Side-chain swaps in a nanobody against a YopX domain protein

The target is a YopX protein domain-containing protein: MKNYKAWDKVNKEIVDISFIDFKNKAIVSNYWRYGNSKLLSFEDVDFIECTNMRDRDGSLIYDGDILRFEDKLGTYYSYVYQEPSGEWKVDGLSLYDYSPILEKVGNKFENHNLLKESN

The starting nanobody, numbered sequentially rather than by an antibody scheme, is: QVQLQESGGGLVQAGGSLRLSCATSTHLSSINVMAWFRQAPGKEREFVAVLNLGSGSTDYANSVKNRFTISRDNAKNTVYLQMNSLKPEDTAVYYCAATNARRLFEKDQYYLNWGQGTQVTVSS

Folding the sequences together gives this model.
């Protein structure tokens, strides 16, 4: 089953989705937590799709997650993206083939600074 | 999956030369990068040489620079490692490897396809 997360564009944080209220065009985050439910309208979030693939440490990989590479010049970073065909890629490589040997270190929403250092 | 087969290993005196071959099951045009690694007994596998089959760019480990040359023959779907001025320290099993990455990776983890290896023994 695919899992989704949401990027809260207002508060600049990734949130888990407890459920989606299509009638009110909103998501609810932390619904099962005591006194900490968040209601976010669709216009204030971006949905983040799970790839259903795992990194070398067993962590699930989501769209926009940052994976670490190392070449002779040092460490660099690239983010996960989906081609129009639906195939998941990172650094131009098949995520299916490479995710088991790569380490997830962040995501492009919270950690965009890592991508600037790679350029 | 591309299949790789090394050949050309053997016993050679120090100061001698050998040429290793790595035959591929597909046209070299379908492969982006090929590399040679080696592993001596009790040691980790180490980088030797790498060739970008598109651009022709190469790189070498410092320990073999100016003594070893990586090259290719597209008609034979083969990549070579010419090893000159061999030293006892070059004794190892030599492996060829291939990746569809476009970078000259020196870490073996980025290579998804490997040969079985060929033994090179350099006697003093």
């Amino acid at each position: 089953m695919k899992n989704y997360k949401a990027w809260d564009k207002v508060n600049k944080e990734i949130v888990d989705i407890s459920f989606i209220d299509f009638k009110n065009k909103a998501i609810v985050s932390n619904y099962w937590r005591y006194g900490n439910s968040k209601l976010l309208s669709f216009e204030d979030v971006d949905f983040i799709e799970c790839t259903n693939m795992r990194d070398r440490d067993g962590s699930l990989i989501y769209d926009g997650d940052i994976l670490r590479f190392e070449d002779k010049l040092g460490t660099y970073y690239s983010y996960v993206y989906q081609e129009p065909s639906g195939e998941w890629k990172v650094d131009g490589l098949s995520l299916y083939d490479y995710s088991p040997i790569l380490e997830k270190v962040g995501n492009k929403f919270e950690n965009h600074n890592l991508l600037k250092e790679s350029n | 999956q591309v299949q790789l087969q090394e050949s050309g290993g053997g016993l050679v005196q120090a100061g001698g030369s050998l040429r290793l071959s790595c035959a591929t099951s597909t046209h070299l045009s379908s492969i982006n990068v090929m590399a040679w690694f080696r592993q001596a007994p009790g040691k980790e596998r180490e980088f030797v040489a790498v060739l970008n089959l598109g651009s022709g760019s190469t790189d070498y480990a410092n320990s073999v620079k100016n003594r070893f040359t990586i090259s290719r023959d597209n008609a034979k779907n083969t990549v070579y490692l010419q090893m000159n001025s061999l030293k006892p320290e070059d004794t190892a099993v030599y492996y060829c490897a291939a990746t569809n990455a476009r970078r000259l990776f020196e870490k073996d983890q980025y290579y998804l396809n490997w040969g079985q290896g060929t033994q090179v023994t350099v006697s003093s």

All structures and effects on binding described here are computed predictions, not laboratory measurements.

The first variant carries A101F in the binder's CDR3 loop, where the alanine rests against target L93. Predicted affinity goes sharply down, and the starting design is kept. No reliable placement on the target emerges, so the phenylalanine's contacts are unknown. A plausible reading is that a methyl group fits beside L93 and a benzyl group does not.

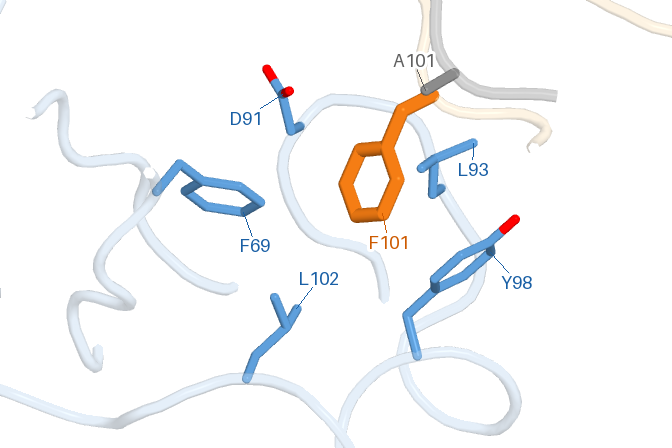
A101F is shown near target F69, L93 and Y98, with the old side chain gray, the new one orange and target residues blue. Each close-up shows one of several predicted models, with close polar atoms joined by dashes; the discussion ignores those that don't recur across predictions.

The next variant combines F105V/Y110A, both in CDR3. Binder F105 lies against target F69, E70, D71 and Y76, while binder Y110 touches target F69 and makes hydrogen bonds with the target's E70 backbone and Y98. In predicted binding, the advantage goes to the starting design by a wide margin. The modelled complex is too uncertain to read. Removing two aromatic rings probably strips away much of the packing, though neither swap can be blamed alone.

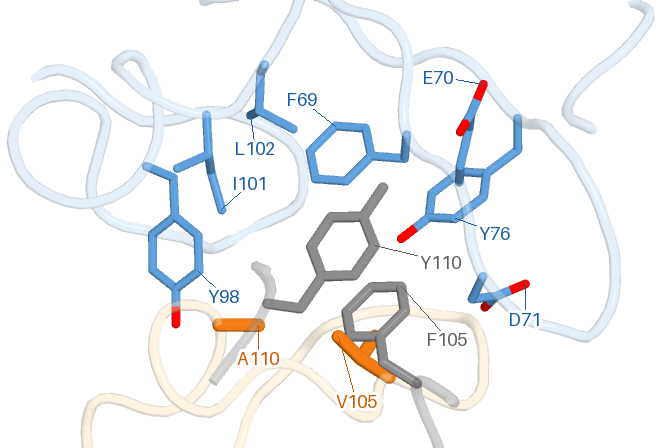
F105V/Y110A is shown with target F69, E70, D71, Y76 and Y98.

Q109Y/L112I alters the far end of CDR3, where binder Q109 meets target I101 and binder L112 meets target D97 and Y98. In this binder, the pair is predicted to reduce binding, and it is dropped. The variant has no dependable bound arrangement. A bulky ring or a branch near the backbone may fit poorly against this partly helical patch, but the two effects cannot be separated.

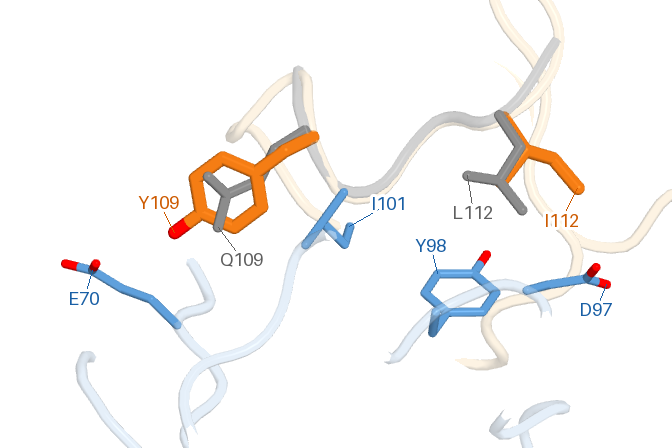
Q109Y/L112I is overlaid on the earlier design's pose beside target D97, Y98 and I101.

N100T replaces a CDR3 asparagine that only grazes target L93 and Y98. With this swap, the binder is predicted to hold the target more firmly, and the variant becomes the best design so far. Threonine grazes the same two residues, so the contacts do not explain the gain. Its branched side chain may help settle the shape of the loop.

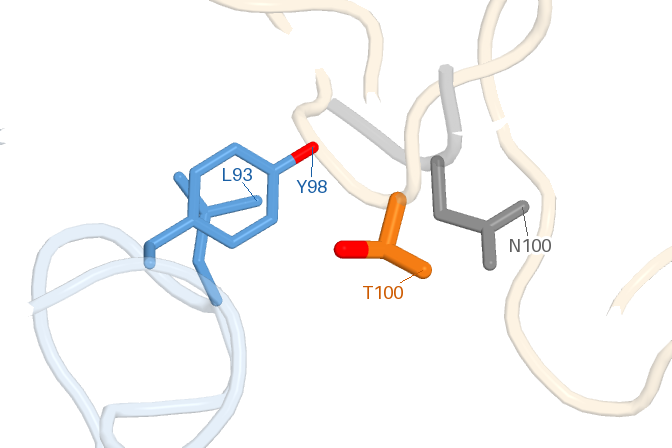
N100T is shown beside target L93 and Y98.

With N100T carried forward, F105I replaces a ring that now lies against target E70, D71 and Y76. The prediction makes this likely a poorer binder than the best design so far. Isoleucine merely brushes D71, and the binder shifts. Its T100 and R102 gain hydrogen bonds to target G92, Y81 and D91, while its D59, T99 and R103 lose their links to target K72, Y98 and D71, respectively. A short, branched side chain seems unable to span the space the ring fills.

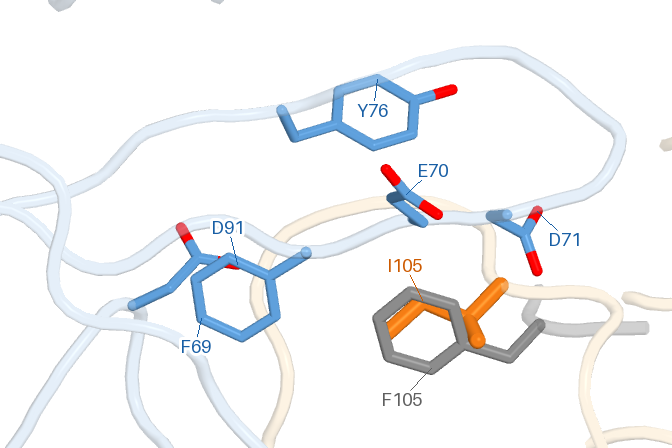
F105I is shown among target F69, E70, D71 and Y76.

F105M puts methionine in place of the same ring, which touches target E70, D71 and Y76. Predicted affinity stays about flat, and phenylalanine is retained. Methionine keeps the contact with Y76, while binder T100 gains a hydrogen bond to the target's G92 backbone and binder R102 engages target Y81. The comparison with isoleucine suggests that reach and flexibility can stand in for an aromatic ring here.

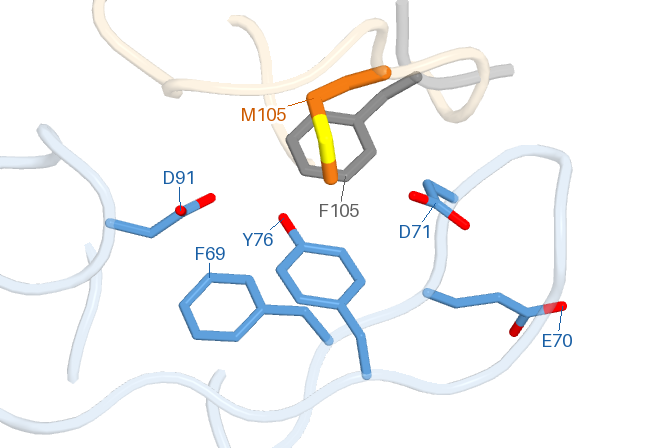
F105M is shown among target F69, E70, D71 and Y76.

L112Y changes the binder leucine that sits against target D97 and Y98. Set against the best design so far, the variant is at a large disadvantage in predicted binding. It cannot be placed on the target with any certainty. Tyrosine is longer and more rigid than leucine, and there may be too little room for it beside the target's helix.

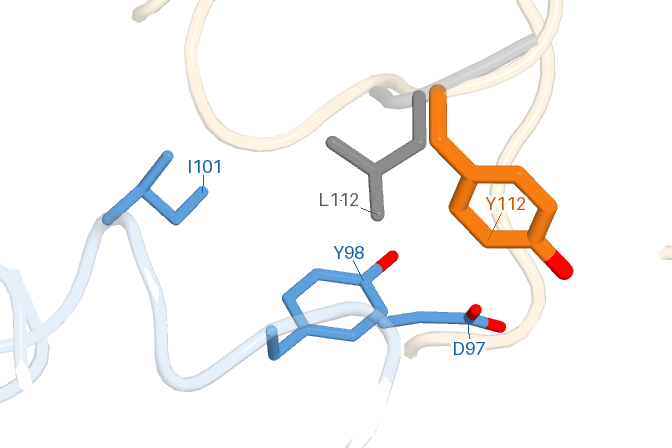
L112Y is shown next to target D97, Y98 and I101.

R103M removes a CDR3 arginine that forms a salt bridge with target D71 and both leans on and hydrogen bonds to target Y76. In this binder, the swap greatly reduces predicted binding, so arginine stays. No trustworthy complex results. Methionine offers a long nonpolar chain but lacks the charged, hydrogen-bonding tip, which probably matters near the target's aspartates.

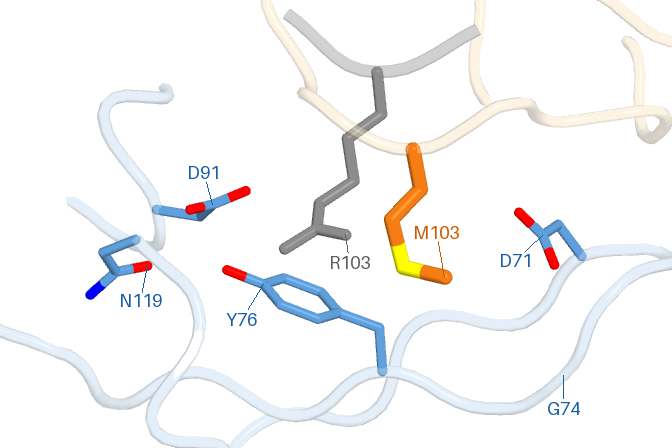
R103M is shown with target D71, Y76 and D91.

E106Q neutralizes a CDR3 glutamate that makes only glancing contact with target K72. With it, the binder is expected to grip the target more firmly, and E106Q joins N100T in the best design so far. The glutamine nestles against target K72 and L73, and its backbone forms a hydrogen bond to target D71. The binder also shifts, gaining hydrogen bonds from its T100 and R102 to target G92 and D91. Its D59 and T99 lose their contacts with target K72 and Y98, and its R103 loses the D71 salt bridge. F105I produces a similar exchange with the opposite outcome, so the benefit more likely comes from the glutamine's own contacts, or from removing a negative charge near target E70 and D71.

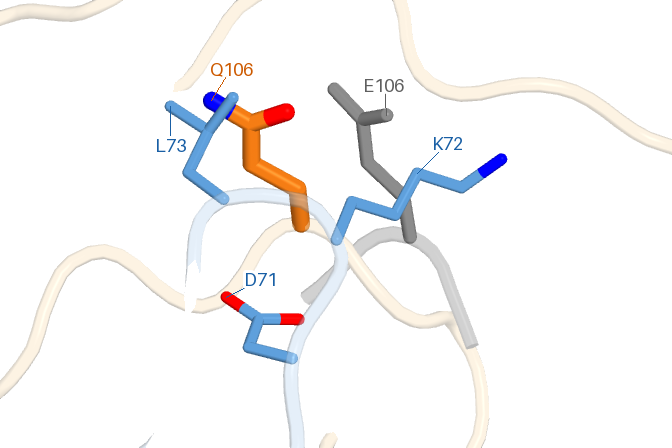
E106Q is shown beside target D71, K72 and L73.

On this new background, Y110H replaces the binder tyrosine that lies against target F69, E70 and Y98. Its hydroxyl bonds to the E70 backbone, and its own backbone bonds to Y98. As modelled, the variant is likely a far poorer binder than the best design so far, and its position on the target is unresolved. Histidine's smaller, more polar ring probably neither fills the space nor reaches the E70 backbone.

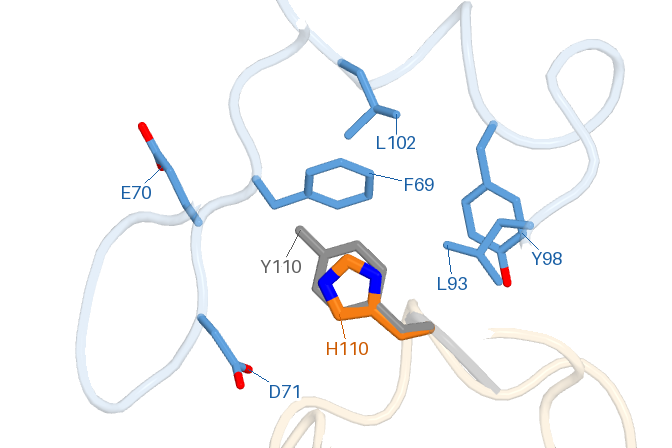
Y110H is overlaid on the earlier design's pose among target F69, E70 and Y98.

A101F is now tried in the shifted binder, where the alanine still rests on target L93. Computed affinity falls steeply, and the swap is discarded. Once more there is no credible bound structure. The same result on two backgrounds strengthens the inference that this position has little spare room.

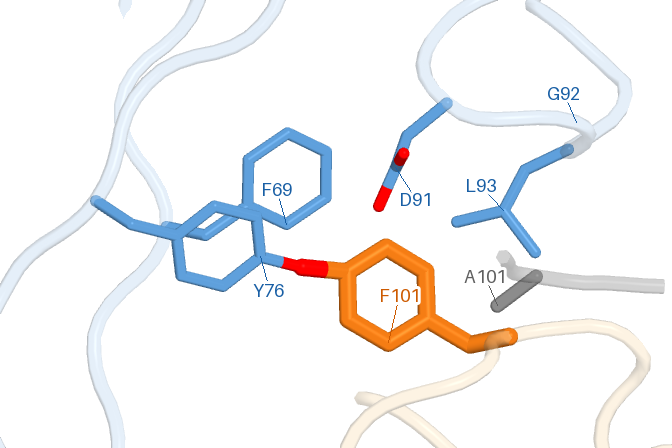
A101F is shown near target F69, Y76, D91, G92 and L93.

R103G/L104D changes two neighbors in CDR3. Binder R103 now lies along target Y76 and D91, with a salt bridge and a backbone hydrogen bond to D91 and another hydrogen bond to target S118. Binder L104 scarcely reaches target D71. The predicted advantage lies heavily with the best design so far, and the variant finds no convincing fit. Glycine removes the arginine's side chain and may loosen the loop, while aspartate brings negative charge toward an acidic surface. Either or both could account for the loss.

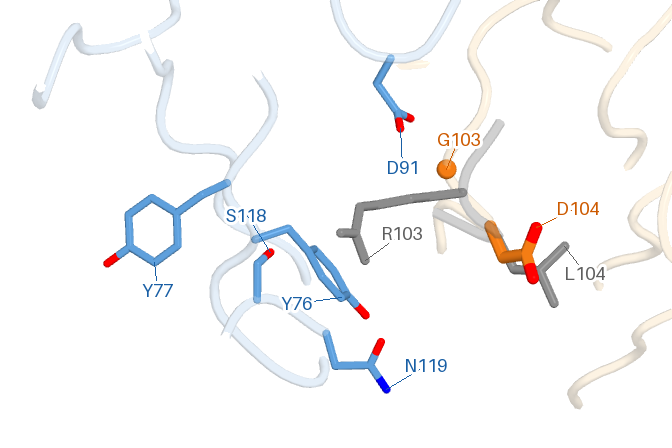
R103G/L104D is overlaid on the earlier design's pose near target Y76, D91 and S118.

R103Y changes only the arginine, with its contacts to target Y76, D91 and S118. In this binder, tyrosine is predicted to weaken binding severely, and it is not kept. Its contacts cannot be assigned reliably. Since neither methionine nor tyrosine substitutes for arginine, bulk alone appears insufficient, and the position probably needs a long side chain with a positive tip.

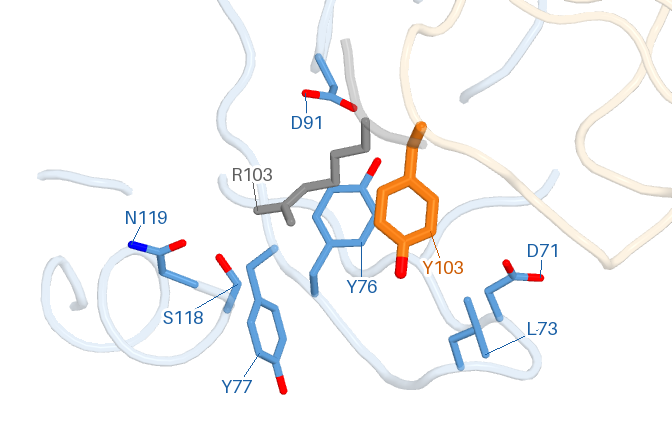
R103Y is shown with target D71, Y76, D91 and S118.

L104I exchanges the binder leucine that skims target D71 for its isomer. With this swap, the modelled binder holds the target about as firmly as before, and leucine stays. Isoleucine settles against target L73, and binder Q109 picks up a contact with target I101. Added contacts evidently need not improve a prediction, and these may be too peripheral to matter.

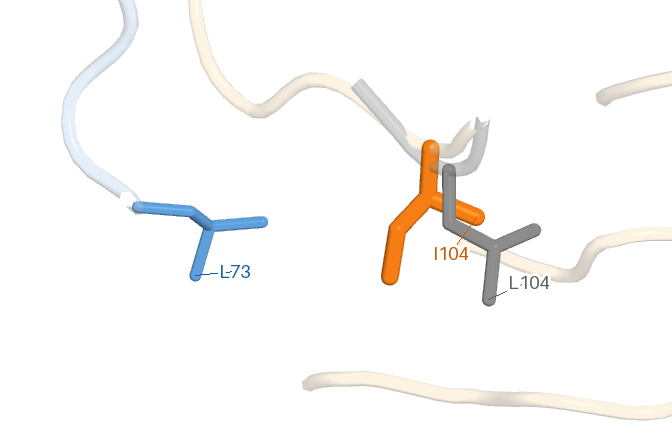
L104I is shown beside target L73.

K107S/L112G shortens two CDR3 residues. Binder K107 lies along target E70, D71 and K72, with a backbone hydrogen bond to D71, and binder L112 still meets target D97 and Y98. The prediction makes this likely a better binder than the best design so far, and both swaps are carried forward. Serine keeps the backbone bond and the contact with D71, while glycine hardly reaches Y98. Between them, binder Q109 gains a hydrogen bond to the target's E70 backbone and a contact with target I101. Trimming the side chains may let this stretch sit closer, though neither swap is tested alone.

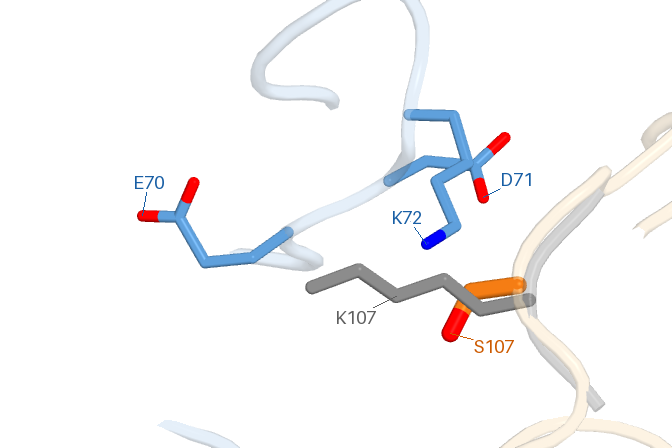
K107S is shown with target E70, D71 and K72.

Y110H is tried again in the trimmed loop, where the tyrosine retains its packing against target F69, E70 and Y98 and its hydrogen bonds. Predicted affinity is down by a large margin, so tyrosine remains. The variant again lacks a well-defined binding position. The neighboring changes apparently do nothing to relieve the need for tyrosine's size and reach.

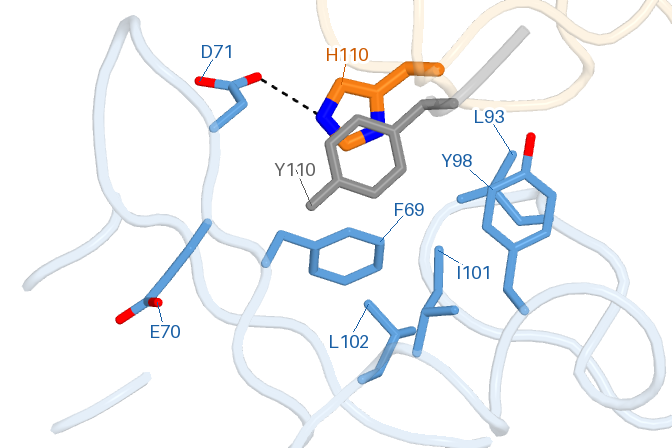
Y110H is shown among target F69, E70, Y98 and I101.

The best design overall carries N100T/E106Q/K107S/L112G. It is predicted to bind far better than the starting nanobody, and its interface is modelled with confidence.

Its sequence is: QVQLQESGGGLVQAGGSLRLSCATSTHLSSINVMAWFRQAPGKEREFVAVLNLGSGSTDYANSVKNRFTISRDNAKNTVYLQMNSLKPEDTAVYYCAATTARRLFQSDQYYGNWGQGTQVTVSS

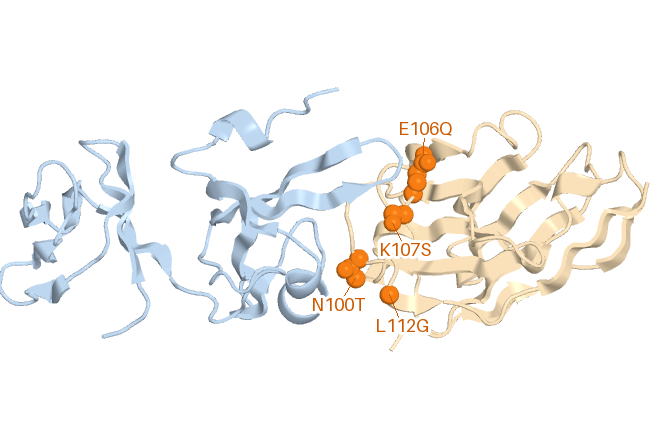
The whole final complex is shown with the target pale blue, the binder pale orange and the side chains that differ from the start as orange spheres.

For this target, the predictions favor a CDR3 that lies along target F69 to L73 and D91 to L93, secured by hydrogen bonds that involve the backbone and by packing against target F69, Y76 and Y98. The binder positions that appear to carry the interface are 101, 103, 105 and 110. They favor a small alanine at 101, arginine at 103, phenylalanine or the flexible methionine at 105, and tyrosine at 110. The role of the arginine's charge remains an inference, because the final complex shows its packing and backbone bond but no salt bridge.

Around that core, the predictions favor threonine at binder position 100, neutral glutamine at 106, and the small pair of serine at 107 and glycine at 112, while 104 accepts leucine or isoleucine. They argue against bulky rings at 101 or 112, a short branched side chain at 105, and trading away the binder's R103 or Y110. More tentatively, they suggest keeping negative charge out of the part of the loop that faces target E70 and D71.